User: Which surface of the Actinoplanes immunity protein Imm1 does this 67-residue minibinder cover?

Target: MRGDSHYSRDHQLGAAMGAWAASRDSPIQTELDGPLDGDELQHIWMLTISGDHLEAVVTLFRGARAEVTVVWFSAKEDGVYTGRGTGLTPGRLTEMLEGIAVMERGGAAPAWLRPVAES

Starting binder: MTKKELVKELAEAAAKRIEDFAEKYGGDEDKKDDFIDLQEVFRSLLYFAGKHGSKRALEVLLRILRQ

Reply: It lies across the target's strands and nearby loops, mainly using its second and third helices. That surface mixes nonpolar side chains and threonines with charged residues. Every structure and binding verdict here comes from computation, with nothing measured. Each step is compared with the parent, the best design so far.

User: What does Arg56Trp do?

Reply: It is predicted to diminish binding greatly. Arg56, in helix 3, rests against target Phe73, whereas the tryptophan variant cannot be placed reliably. A rigid, uncharged ring may suit these acidic surroundings poorly.

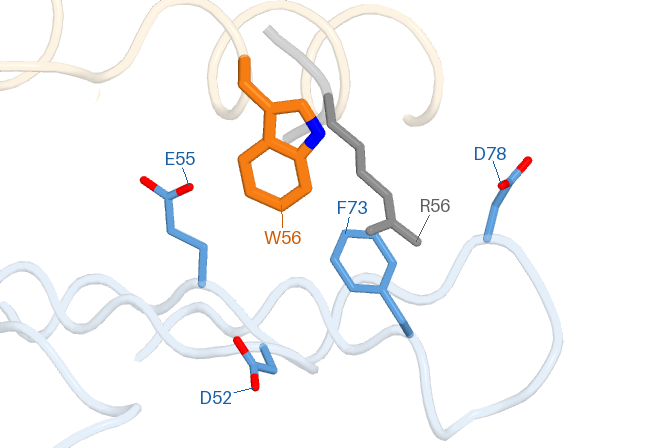
Arg56Trp near target Glu55, Phe73 and Asp78, with the old side chain gray, the new one orange and target residues blue. Dashes in these pictures mark polar contacts in a single prediction; some don't hold up in repeat predictions, and the text doesn't count them.

User: And Leu45Val/Arg66Thr?

Reply: Computed binding holds about level. In helix 2, the shorter Val45 only grazes target Thr69, while binder Val41 gains contact with target Thr82. Position 66 has no lasting target contact either way.

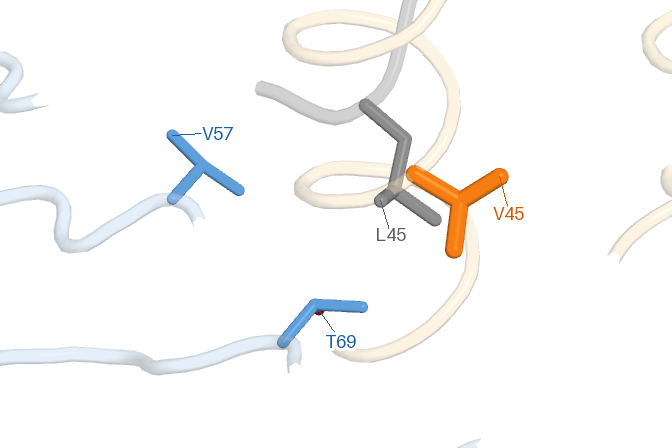
Leu45Val beside target Val57 and Thr69.

User: How does Val60His fare?

Reply: It is a poorer predicted binder. This helix 3 residue keeps target Val71, adds Phe73 and now hydrogen-bonds to Asp78. Partly burying a polar ring may cost more than that bond repays.

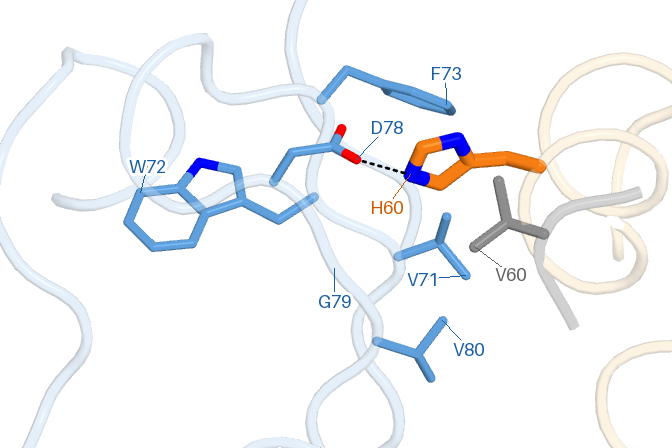
Val60His among target Val71, Phe73 and Asp78.

User: What about Glu40Arg/Leu61His?

Reply: Computed binding goes down sharply. The parent's Glu40 pairs with target Arg65, and its Leu61 covers target Val71 and Val80; the variant has no dependable placement. Charge repulsion, lost nonpolar contact or both could be responsible.

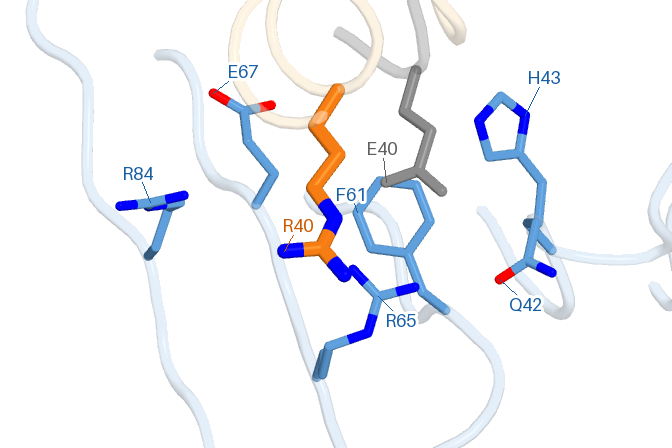
Glu40Arg, overlaid on the parent's pose, near target Phe61, Arg65 and Arg84.

User: Does Tyr47Phe matter?

Reply: Predicted binding is essentially unchanged. The helix 2 ring still meets target Met46 and also reaches Thr59, so the hydroxyl seems dispensable.

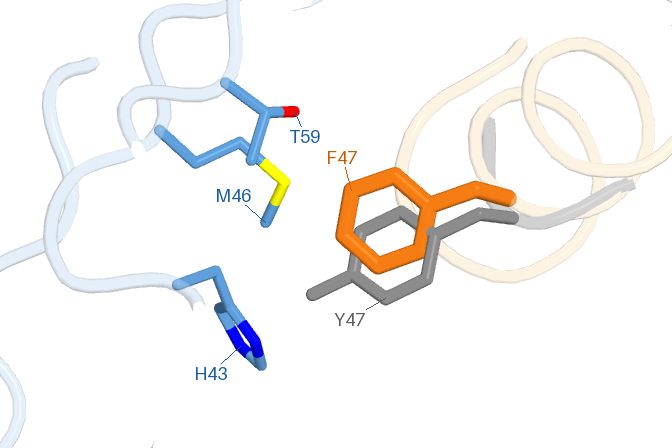
Tyr47Phe near target Met46 and Thr59, with the parent overlaid on the new pose.

User: And Tyr47Asn/His52Ser?

Reply: The pair is predicted to boost binding and becomes the parent. Asn47 stays against target Met46, while loop residue 52 leaves target Glu31 and Thr48 and just brushes Glu55. Binder Ser44 gains hydrogen bonds to target Val68 and Thr69. Smaller side chains may let helix 2 settle better, but neither swap can be credited alone.

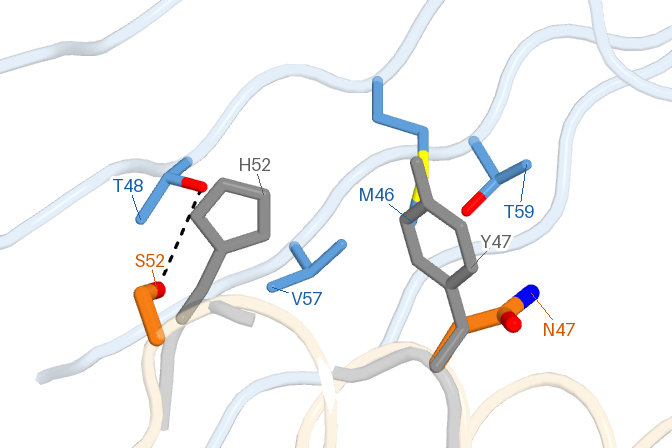
Tyr47Asn/His52Ser near target Met46 and Thr48, with the earlier binder overlaid on the new pose.

User: What comes of Gly53Lys?

Reply: Computed binding goes up, and the swap is kept. The loop glycine scarcely reaches target Glu55, whereas lysine forms a salt bridge with target Glu31. That plausibly outweighs binder Ser54 losing its hydrogen bond to target Glu55.

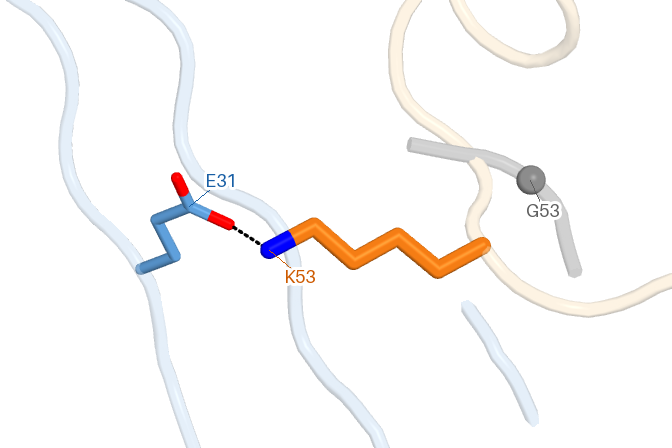
Gly53Lys and target Glu31, with the earlier binder overlaid on the new pose.

User: How about Arg43Lys/Arg56Ile?

Reply: This is a much poorer predicted binder. Arg43 leans on target Phe61 and pairs with Glu67, and lysine does neither. Ile56 retains target Phe73 but loses the salt bridge to Asp78. Either loss could matter.

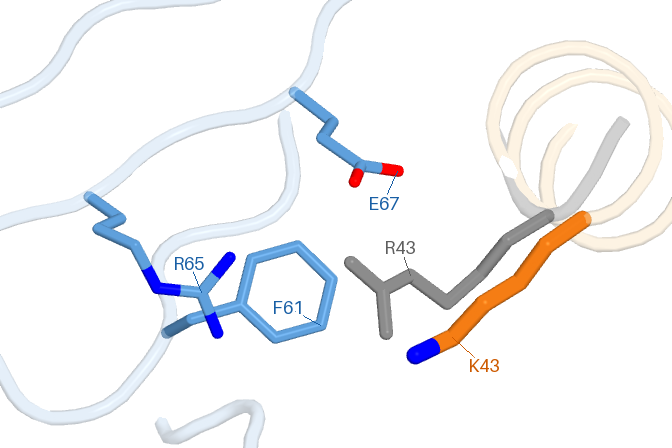
Arg43Lys near target Phe61, Arg65 and Glu67.

User: What does Ser44Lys do?

Reply: It is predicted to diminish binding severely. Ser44 hydrogen-bonds to target Thr69 and the Val68 backbone; lysine merely lies against target Glu67. Binder Asp37 and Glu40 also lose their salt bridges to target Arg84, suggesting that the long side chain displaces helix 2.

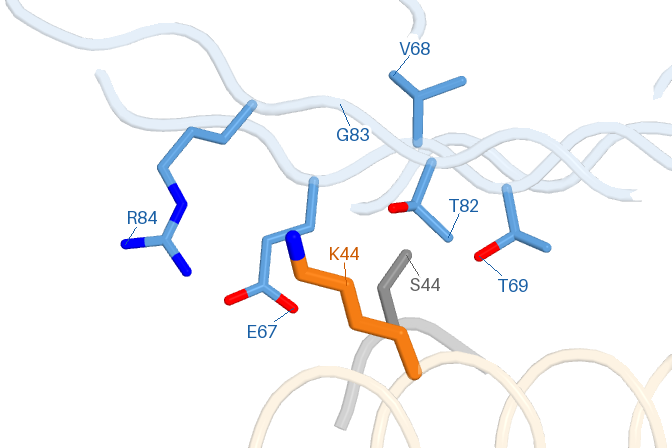
Ser44Lys beside target Glu67, Val68, Thr69 and Arg84.

User: And Arg63Lys?

Reply: Computed binding hardly moves, so the parent stands. Arg63, in helix 3, only skims target Asp78, so little seems lost when lysine makes no regular contact.

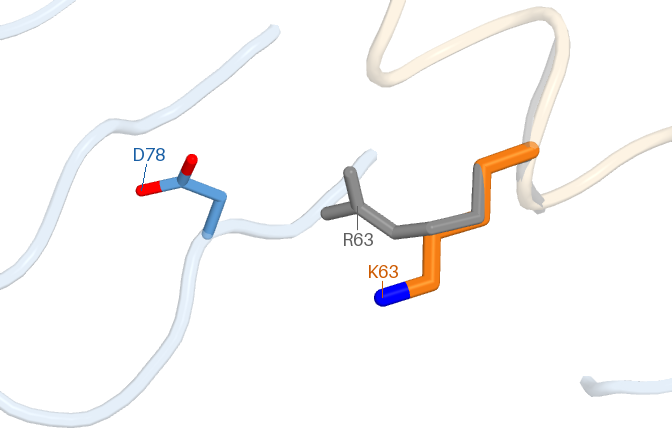
Arg63Lys near target Asp78.

User: What happens with Phe48Ile?

Reply: Computed binding goes down steeply. The helix 2 ring spans target Glu55, Ala56, Val57, Thr69 and Val71, and with isoleucine no trustworthy arrangement emerges. A short, branched side chain probably cannot fill that patch.

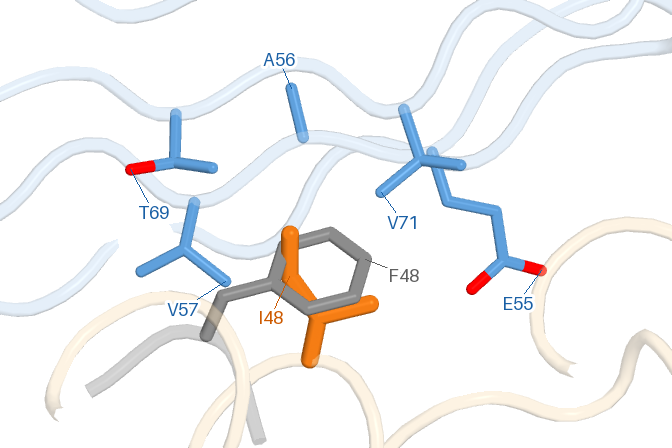
Phe48Ile among target Val57, Thr69 and Val71.

User: How does Phe42Met fare?

Reply: It is a better predicted binder and becomes the parent. Neither side chain at this helix 2 position steadily touches the target. Binder Arg17 gains a hydrogen bond to the backbone of target Ala117, but the contacts offer no clear explanation.

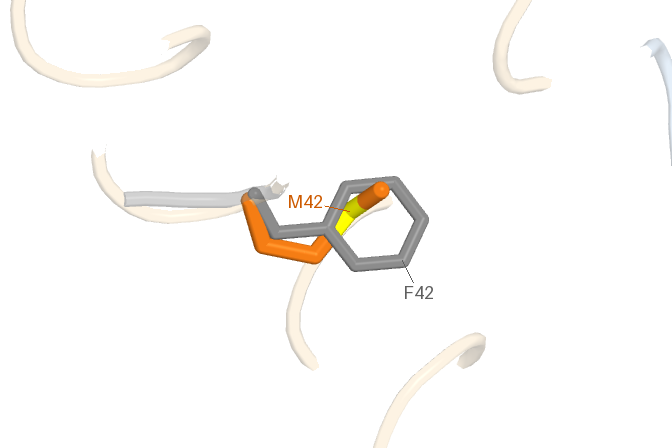
Phe42Met, with no target residue close enough to draw.

User: What about Ser44Asn/Lys51Trp?

Reply: Predicted binding stays about the same. Asn44 preserves hydrogen bonds to target Val68 and Thr69. Trp51 gives up a salt bridge with target Asp33 but lies against it and Leu36, retaining Met46 and Val57. Gains and losses may cancel.

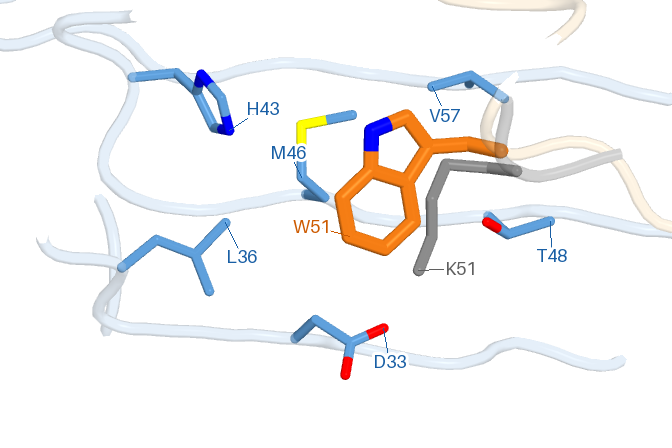
Lys51Trp near target Asp33, Leu36, Met46 and Val57.

User: And Phe48Leu?

Reply: This swap is predicted to diminish binding. Leucine reaches most of the ring's partners but misses target Glu55, which also loses its hydrogen bond to the backbone of binder Lys53. Nonpolar character alone seems insufficient without the ring's breadth.

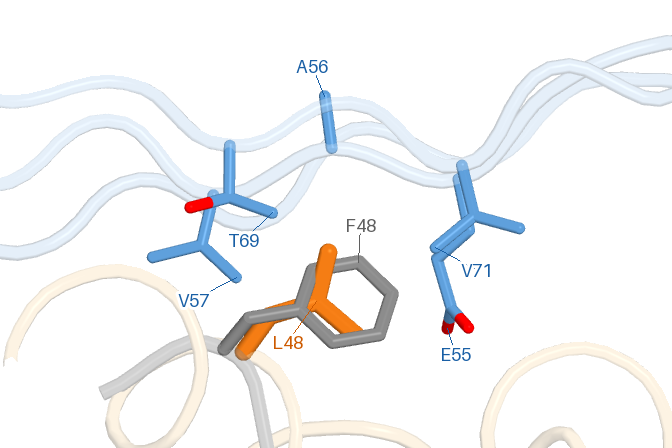
Phe48Leu among target Glu55, Val57 and Val71.

User: What does Arg17Asp do?

Reply: It leaves computed binding much as it is. Contacts from this helix 1 position to target Ala117 and Ser119 disappear, so they apparently contribute little.

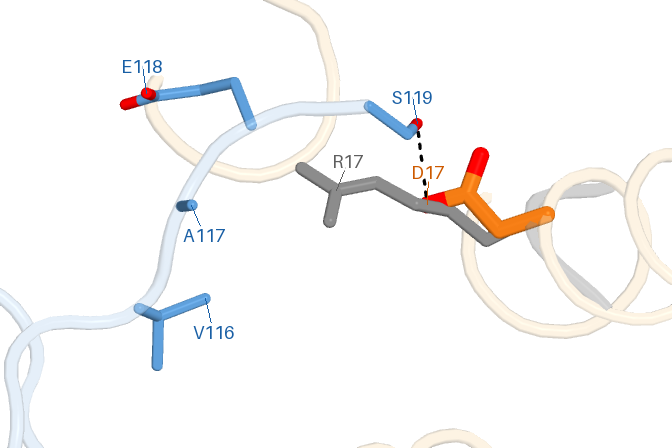
Arg17Asp near target Ala117, Glu118 and Ser119.

User: How about Leu45Ala/Arg63Lys?

Reply: Computed binding goes up, and both swaps carry forward. Ala45 trades leucine's contacts with target Thr69 and Thr82 for a backbone hydrogen bond to Thr69. Binder Ser44 and Asn47 gain hydrogen bonds to target Thr69 and Thr59, respectively, perhaps because helix 2 sits closer. Lys63 stays unengaged and is neutral alone on an earlier parent, which points toward Ala45 without proving it.

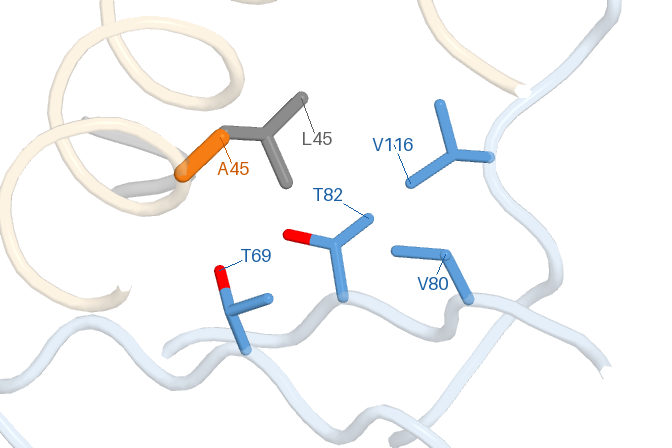
Leu45Ala beside target Thr69 and Thr82.

User: And Phe48Tyr/Ser52His?

Reply: The result is a far poorer predicted binder. Tyr48 keeps the ring's partners, and His52 keeps a hydrogen bond to target Glu55 while adding Thr48. However, binder Val41 leaves target Thr82, and binder Arg43 leaves target Phe61. A buried hydroxyl or a bulkier loop might shift the helix; this step cannot separate them.

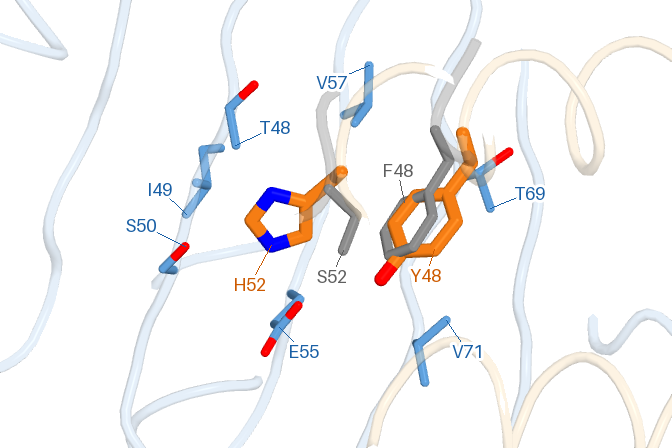
Phe48Tyr/Ser52His near target Thr48, Glu55 and Val57.

User: What comes of Val60Ile?

Reply: Predicted binding is about equal, and the parent stays. Both side chains meet target Val71, Phe73 and Asp78, so the extra carbon seems merely tolerated.

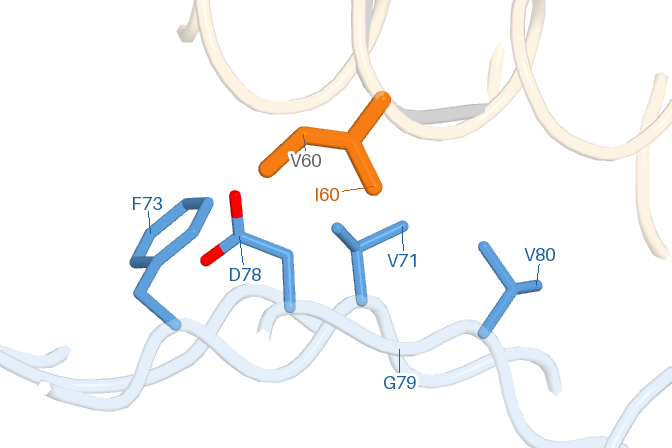
Val60Ile among target Val71, Phe73 and Asp78.

User: Which design ranks highest overall?

Reply: The one carrying Phe42Met/Leu45Ala/Tyr47Asn/His52Ser/Gly53Lys/Arg63Lys. It is a far better predicted binder than the start, with a confidently modelled interface.

Its sequence: MTKKELVKELAEAAAKRIEDFAEKYGGDEDKKDDFIDLQEVMRSALNFAGKSKSKRALEVLLKILRQ

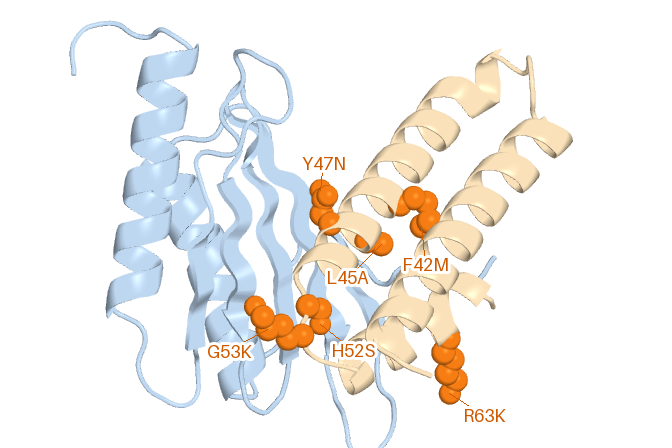
The final complex, with the target pale blue, the binder pale orange and side chains that differ from the start as orange spheres.

User: So what does this target want from a binder?

Reply: The predictions favor helix 2 lying snugly on the strands, with phenylalanine at 48, a compact hydrogen-bonding residue at 44 and probably a small one at 45. Asn47 and Ser52 are favored as a pair, and Met42 for unclear reasons. On helix 3, nonpolar side chains at 60, 61 and 64 cover the patch around target Val71 and Val80.

Complementary charges surround this core: binder Lys53 meets target Glu31, binder Arg43 meets target Glu67, and binder Asp37 and Glu40 meet target Arg84. Binder positions 17 and 63 appear tolerant.

The predictions argue against aliphatic replacements at 48, lysine at 44, tryptophan at 56 and histidine at 60. They also disfavor Glu40Arg/Leu61His, Arg43Lys/Arg56Ile and Phe48Tyr/Ser52His, though the blame within each pair remains unresolved.